Side-chain swaps in a minibinder against a Microbacteriaceae glutaminase

The target is a glutaminase from Microbacteriaceae, possibly a single domain of it.

Target sequence: MSDDPRIAAARAAIESTVRTLAEADARTELRAEIVEPRRVLGVRRSPQLHPRGRVWRLGVLLLDDSGALFATGASVRAADPKHLALQSSVAYQRREVKVMARAAGVPDGETIDLDALPLDLAELTPAEPNLGPLVLADDGVRVRWAPGAATVPLDAYLRERAELLAHPLPGSVD

Starting binder: DKEEELRKAIKAFLKAAAKEFEDFIEYFEEQGIGPDDPAFQKSLKILMNMFKRHFEELLKEARR

Folding the sequences together gives this model.
């Protein structure tokens, strides 16, 4: 559990990744939740989008600057409506989210991560070795980066994704 | 049976890689950066090395 060297190594890899991304000022996305307001005098108000912080997107994982890790859920980005429809089977939901995001003051062009699933490494045990995309294997914590795909070591996954995300903005000389 | 399992894993890998590659292209298109830009080429090399490593892991699991 807390003494498992595989979990300790995973926590160390996460902490190292946070430092790397923070030092690089790597681009972030908005994590948010859709909140249903309570009925007031028999009137139901529209759902609202509530920002919940900034995260780095690392493939199938999201990571915030406190080291909290999440599995990705749905995402919405301001783009041509045709492109949004092509990118998602929940096209109607994406249009409503775009309206809610504007009402919440979210700038155009932001990527909004909805339904992110918190991943608490304490829940990974030999008896319960699967937690979202994470797998506790004999050689360490691994990530299943796509349905049906093989797993890869978490430390390598984080390092390679952080490398991709930490690059300077396009057009930089470095 | 093992061949069928490998075929399914390769198909899953290709589908996931295609999705990631599409996202990569879209990101640079939004920035107005074409494939001749050094930033595009450097990032593409990193992405391809990622795919190579993931495919190598797939092959290791297929041999178990």
């Amino acid at each position: 559990m807390s003494d498992d060297p595989r979990i300790a190594a995973a926590r160390a890899a996460i902490e190292s990744t946070v430092r790397t991304l923070a030092e690089a000022d790597a681009r972030t996305e908005l994590r948010a939740e859709i909140v249903e307001p309570r009925r007031v005098l028999g009137v139901r108000r529209s759902p609202q989008l509530h920002p919940r912080g900034r995260v780095w997107r690392l493939g199938v994982l999201l990571l915030d600057d406190s080291g909290a890790l999440f599995a990705t859920g749905a995402s919405v980005r301001a783009a041509d409506p045709k492109h949004l429809a092509l990118q998602s089977s929940v096209a109607y939901q994406r249009r409503e989210v775009k309206v809610m995001a504007r009402a919440a003051g979210v700038p155009d062009g932001e990527t909004i991560d909805l339904d992110a699933l918190p991943l608490d490494l304490a829940e990974l045990t030999p008896a319960e070795p699967n937690l979202g995309p994470l797998v506790l294997a004999d050689d360490g914590v691994r990530v299943r980066w796509a349905p049906g795909a093989a797993t890869v070591p978490l430390d390598a996954y984080l390092r390679e994704r952080a490398e991709l995300l930490a690059h300077p903005l396009p057009g930089s000389v470095d | 049976d093992k061949e069928e399992e490998l075929r399914k894993a390769i198909k899953a890998f290709l589908k996931a890689a295609a999705k990631e590659f599409e996202d990569f292209i879209e990101y640079f298109e939004e920035q107005g950066i074409g494939p001749d830009d050094p930033a595009f080429q450097k990032s593409l090399k990193i992405l391809m090395n990622m795919f190579k490593r993931h495919f190598e892991e797939l092959l290791k699991e297929a041999r178990r």

Every structure and outcome here is a computed prediction, and none has been checked by experiment.

The first trial swaps binder Ile46 to Leu, on the second helix, where isoleucine rests against the target's Glu163 and Leu164. The swap is predicted to be harmless. Leucine keeps both partners, as suits a similar hydrophobic side chain, while binder Leu47 gains contact with target Leu164 and binder Ile33 leaves target Pro170. The starting design remains the parent.

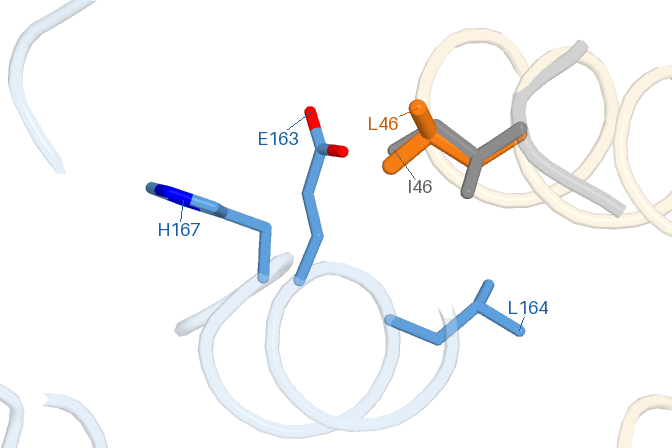
Ile46 to Leu beside target Glu163, Leu164 and His167, with the old side chain in gray, the new one in orange and target residues in blue. Each close-up shows one of several predicted models, with close polar atoms joined by dashes; some don't hold up in repeat predictions, and the text doesn't count them.

Next come Glu20 to Arg and Glu61 to Ala. Glu20, on the first helix, forms a salt bridge with target Arg161, and Glu61, on the second, hydrogen-bonds to the backbone of target Thr151. The pair is predicted to weaken binding greatly, leaving no reliable bound structure. A positive charge facing Arg161 is a plausible cause, though alanine also gives up a hydrogen bond.

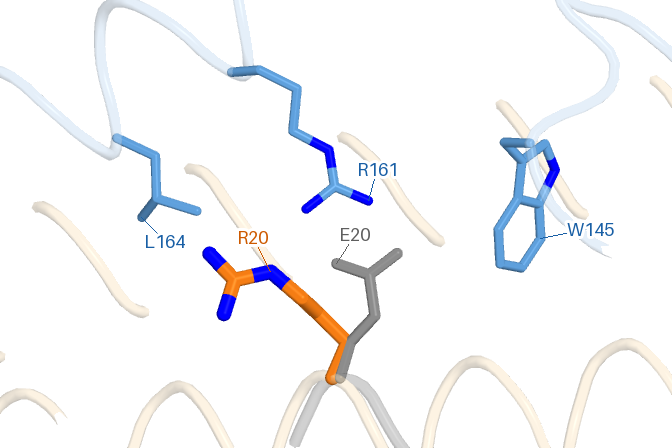
Glu20 to Arg, with target Trp145, Arg161 and Leu164.

Glu26 to Gln alters a first-helix residue with no lasting target contact. Predicted binding is essentially unchanged, and the parent stays. Glutamine only grazes target Arg77, so the charge here seems to matter little.

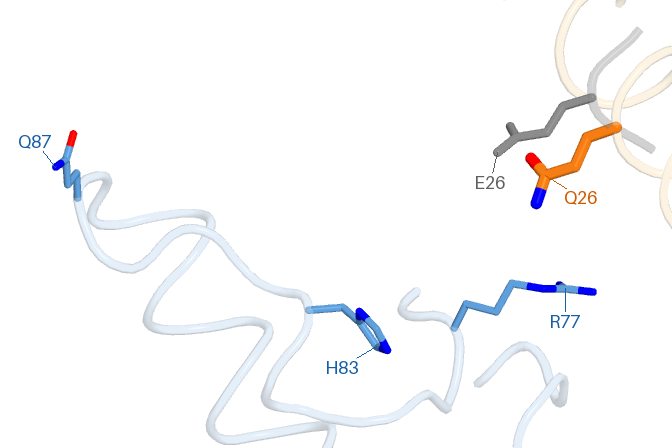
Glu26 to Gln, with target Arg77, His83 and Gln87.

Leu58 to Ala shortens a second-helix side chain that just brushes target Ala150. This is predicted to strengthen binding, and the design becomes the parent. Alanine makes the same faint contact, so the contacts do not explain the gain.

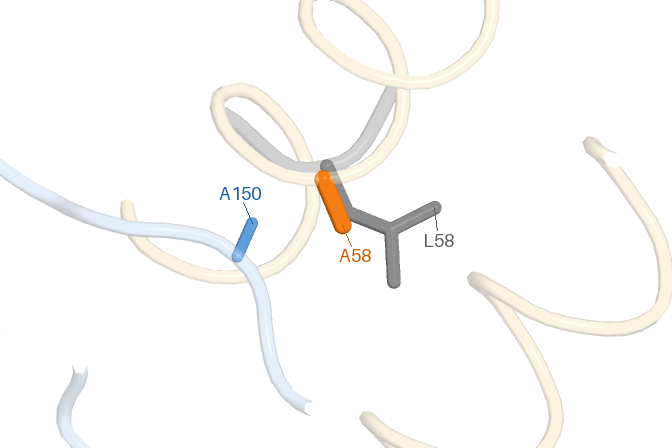
Leu58 to Ala, with target Ala150.

The following trial combines Ala16 to Gly with Ile46 to Leu. Ala16 lies against target Trp145, and Ile46 against target Glu163 and Leu164. Together the swaps are predicted to be helpful, and both pass into the parent. Glycine lightly touches target Trp145 and Ala146, and leucine keeps the isoleucine's partners. Binder Ser43 gains a hydrogen bond to target His167, while binder Glu61 loses its bonding to target Thr151. Glycine may let the helix settle closer to the target's loop, but it is never tested alone.

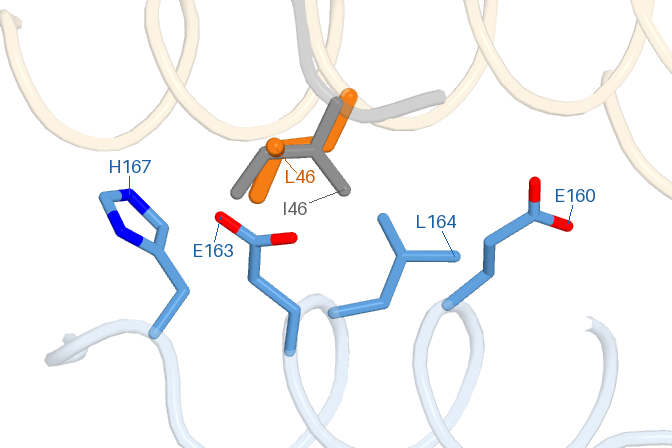
Ile46 to Leu, with target Glu160, Glu163, Leu164 and His167.

Phe13 to Leu changes a first-helix residue that sits against target Trp145. The swap is predicted to be very harmful, and the complex can no longer be modelled with confidence. Leucine is still hydrophobic, so the tryptophan probably needs the broad, flat face of a ring.

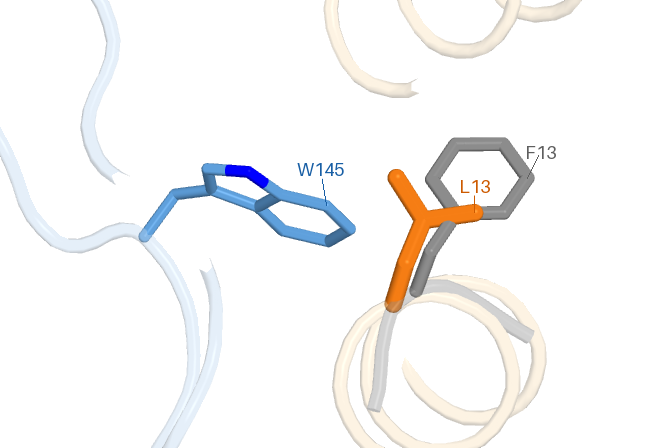
Phe13 to Leu, with target Trp145.

Ser43 to Arg and His54 to Phe both fall on the second helix. The serine hydrogen-bonds to target His167, and the histidine nestles among target Trp145, Val152 and Tyr157. Predicted binding weakens, and the pair is dropped. Phenylalanine keeps the histidine's neighbours. Arginine bonds to the backbone of target Leu164 and His167 but comes near the like charge of target Arg27, and binder Ala39 loses its backbone bond to His167. This trial cannot separate the two swaps.

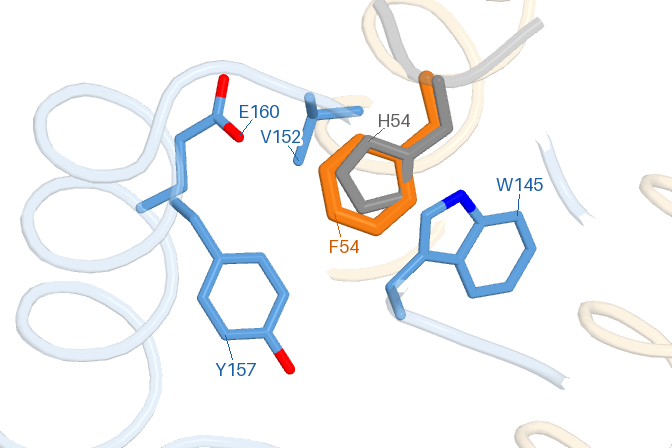
His54 to Phe, with target Trp145, Val152, Tyr157 and Glu160.

Met50 to Lys replaces a residue that lies across Glu160 and Arg161 on the target's helix. A large loss of binding is predicted, with no dependable placement of the binder. Although both partners are charged, methionine likely covers their hydrocarbon portions, where a lysine charge would be costly to bury and close to Arg161.

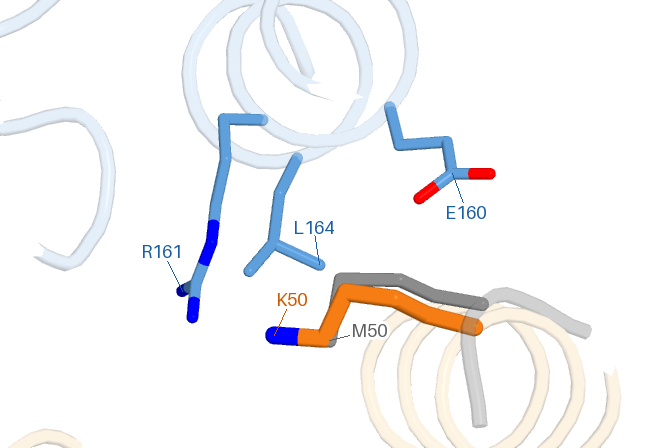
Met50 to Lys, with target Glu160, Arg161 and Leu164.

Tyr27 to His comes with Glu61 to Lys. The binder's tyrosine leans on target Arg27 and Leu169, and its glutamate on target Ala150. The combination is predicted to be harmful. Histidine hydrogen-bonds to target Arg27 but no longer reaches Leu169, while lysine bonds to the backbone of target Gly148 and approaches the positive Arg144. Lost packing or charge repulsion could outweigh the new bonds.

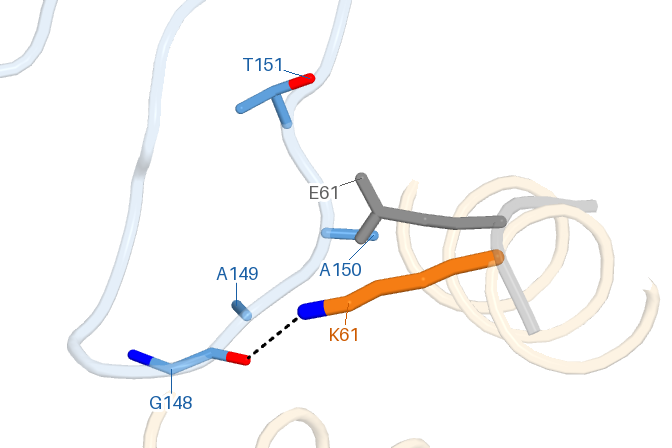
Glu61 to Lys, with target Gly148, Ala149, Ala150 and Thr151.

Lys42 to Arg retains a positive charge where the second helix meets target His167. The swap is predicted to be harmless, without displacing the parent. Arginine only skims His167 and binder Ala39 loses its backbone bond there, suggesting that neither contact is critical.

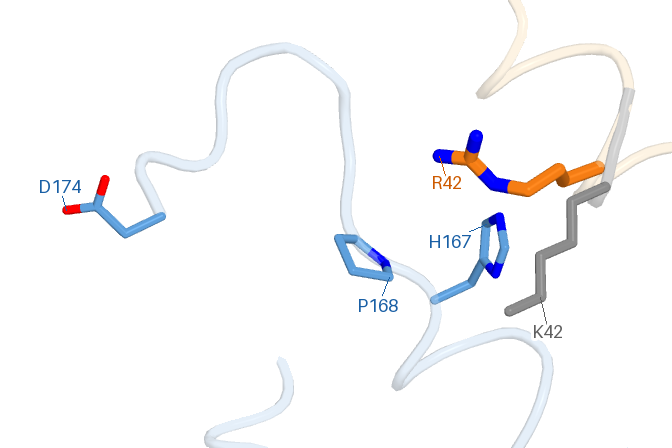
Lys42 to Arg, with target His167, Pro168 and Asp174.

Glu57 to Asp and Glu61 to Asn shorten neighbouring side chains on the second helix. Glu57 forms a salt bridge with target Arg142 and lies on Val152 and Pro153, while Glu61 touches target Ala150. The pair is predicted to weaken binding sharply, and no trustworthy complex emerges. Aspartate keeps the charge but may lack the reach, although asparagine could share responsibility.

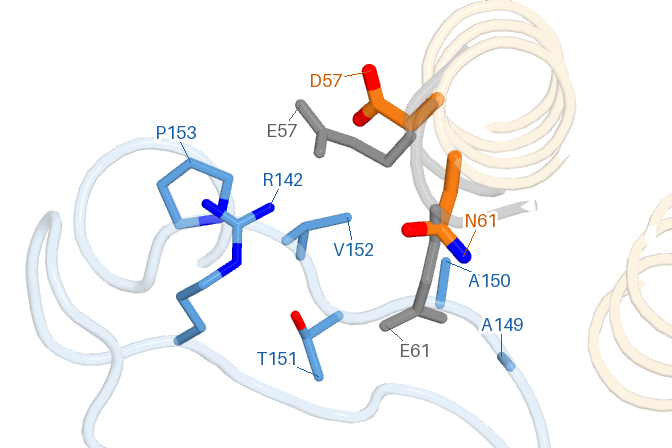
Glu57 to Asp and Glu61 to Asn, with target Arg142, Ala150, Thr151, Val152 and Pro153.

Gly16 to Met and Tyr27 to Trp add bulk to the first helix. The glycine sits lightly by target Trp145 and Ala146, and the tyrosine against target Arg27 and Leu169. These swaps are predicted to be very harmful, leaving the binder's position uncertain. Crowding beside Trp145 is a reasonable guess, but the larger ring at position 27 may also fit poorly.

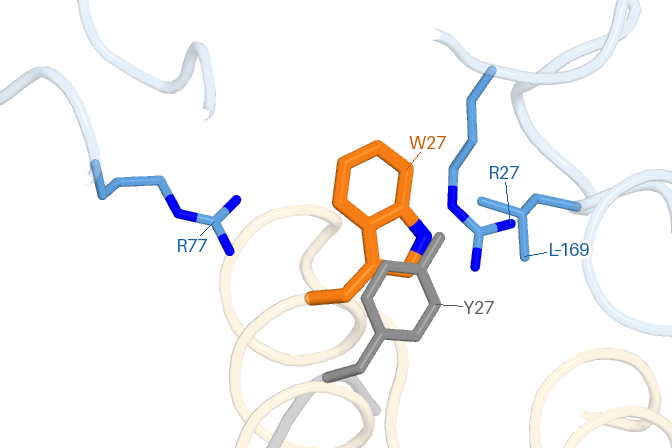
Tyr27 to Trp, with target Arg27, Arg77 and Leu169.

Glu20 to Leu is tried with Leu46 to Phe. The glutamate pairs with target Arg161, and Leu46 contacts target Glu163 and Leu164. Predicted binding falls steeply. Leu20 hardly meets Arg161, Phe46 extends its contact to target Glu160, and binder His54 moves off target Tyr157. Both trials that remove Glu20 fare badly, which points to its salt bridge, though each includes another swap.

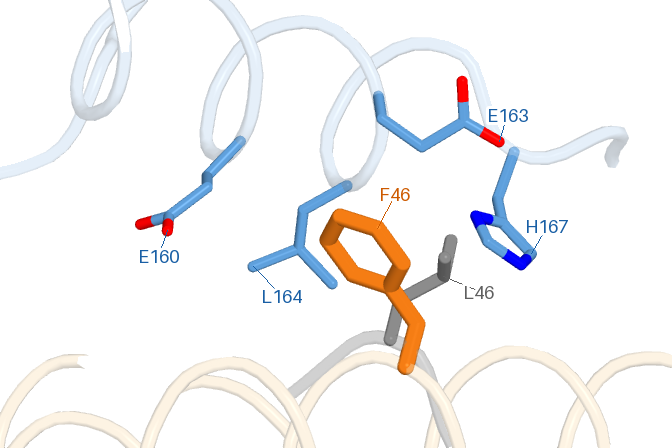
Leu46 to Phe, with target Glu160, Glu163, Leu164 and His167.

Another trial joins Ala9 to Gln with His54 to Phe. Ala9, early in the first helix, has no stable target contact, and His54 sits among target Trp145, Val152 and Tyr157. The pair is predicted to strengthen binding and makes the new parent. Glutamine reaches the backbone of target Ala150 with a hydrogen bond, and phenylalanine puts a less polar ring in a largely hydrophobic site. Either or both may supply the gain.

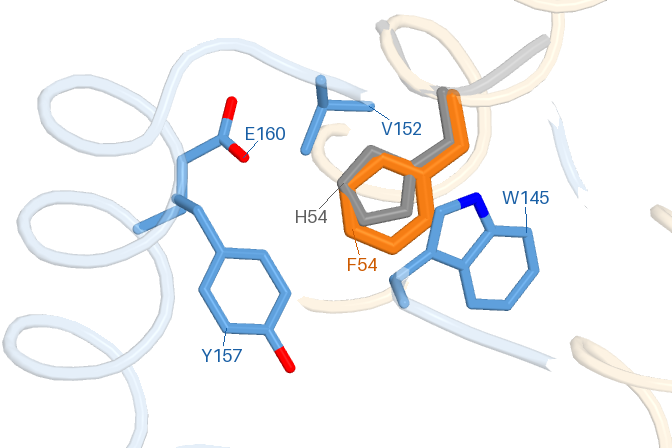
His54 to Phe, with target Trp145, Val152, Tyr157 and Glu160.

Ser43 to Arg now appears alone, replacing a serine that in this parent only brushes target Leu164. It is predicted to be harmful. Arginine hydrogen-bonds to the backbone of target Leu164 and His167, and binder Phe51 comes onto target Trp145, so the added contacts do not account for the loss. The result suggests that arginine was also the liability in its earlier pairing with Phe54.

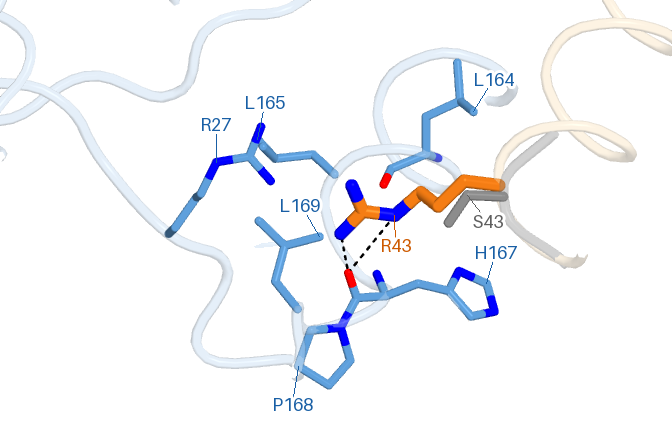
Ser43 to Arg, with target Arg27, Leu164, His167 and Leu169.

Ala17 to Glu accompanies Leu46 to Ala. Ala17 grazes target Trp145, while Leu46 covers target Glu163 and Leu164. The swaps are predicted to weaken binding severely, with no credible bound arrangement. A charge beside the tryptophan, a gap over Leu164, or both could be responsible.

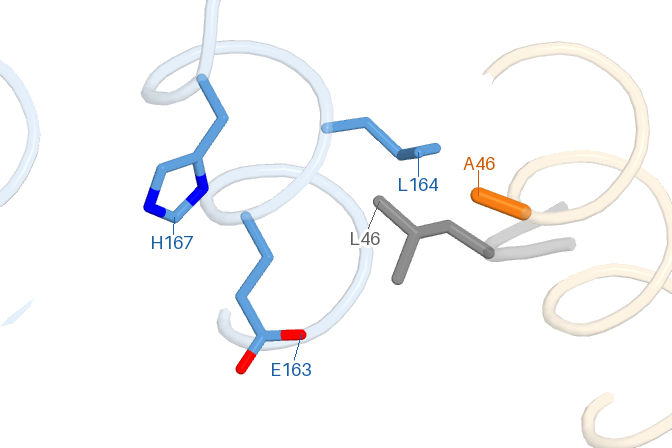
Leu46 to Ala, with target Glu163, Leu164 and His167.

Tyr27 to Glu and Gln31 to Ala lie toward the end of the first helix. The tyrosine rests on target Arg27, and the glutamine has no persistent partner. The pair is predicted to be harmless, and the parent is retained. Glutamate forms a salt bridge with target Arg27, binder Phe28 picks up target Leu169, and Ala31 stays clear. Charge pairing apparently can stand in for ring packing here.

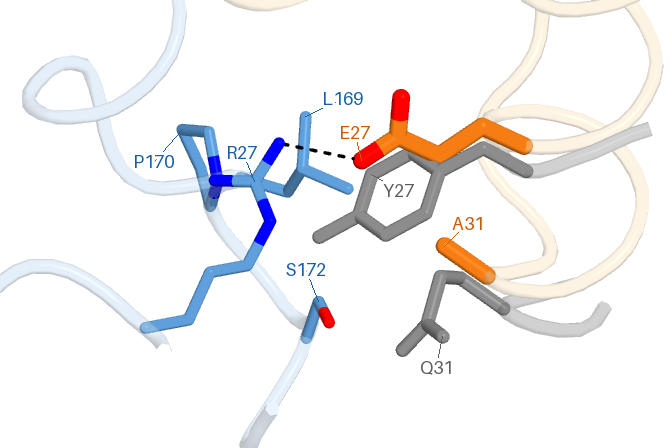
Tyr27 to Glu and Gln31 to Ala, with target Arg27, Leu169, Pro170 and Ser172.

Ser43 to Arg is also combined with Arg53 to Gly. The serine lightly touches target Leu164, and Arg53 lies against target Glu160 in a salt bridge. The prediction is weaker binding. Glycine loses that contact, while Arg43 bonds to the target's backbone and nears its Arg27. Binder Tyr27 leaves target Arg27, and binder Glu30 loses its salt bridge with target Arg77. Since Arg43 is unfavorable alone, the cost of losing Arg53 remains unclear.

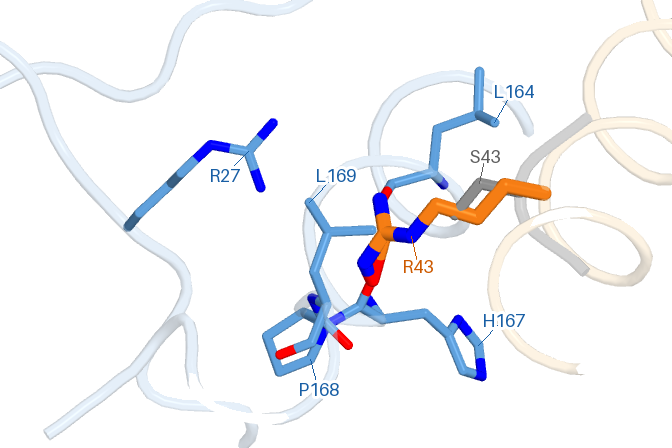
Ser43 to Arg, with target Arg27, Leu164, His167, Pro168 and Leu169.

The best design overall carries Ala9 to Gln, Ala16 to Gly, Ile46 to Leu, His54 to Phe and Leu58 to Ala. It is predicted to bind far better than the start, through a confidently modelled interface.

Final binder: DKEEELRKQIKAFLKGAAKEFEDFIEYFEEQGIGPDDPAFQKSLKLLMNMFKRFFEEALKEARR

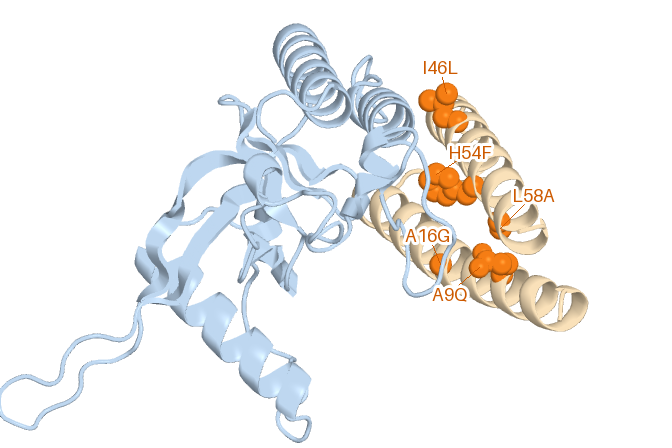
The final complex, with the target in pale blue, the binder in pale orange and side chains that differ from the start as orange spheres.

For this target, the predictions favor a hydrophobic centre: binder Phe13 and Phe54 around target Trp145, with Met50, Leu47 and leucine or isoleucine at 46 along the target helix bearing Leu164. They favor small residues at binder positions 16 and 58, and the best design adds Gln9 to reach the target's loop backbone. Around that centre, it pairs binder Glu20, Glu30 and Glu57 with target Arg161, Arg77 and Arg142, and binder Arg53 with target Glu160, though no trial isolates these bridges. Binder positions 26 and 42 tolerate conservative swaps, and 27 accepts glutamate alongside Ala31.

The clearest things to avoid in the binder are leucine at 13, lysine at 50 and arginine at 43. Paired swaps also caution against removing Glu20, shortening Glu57, putting bulk at 16 or charge at 17, placing lysine at 61, and making 46 much larger or smaller.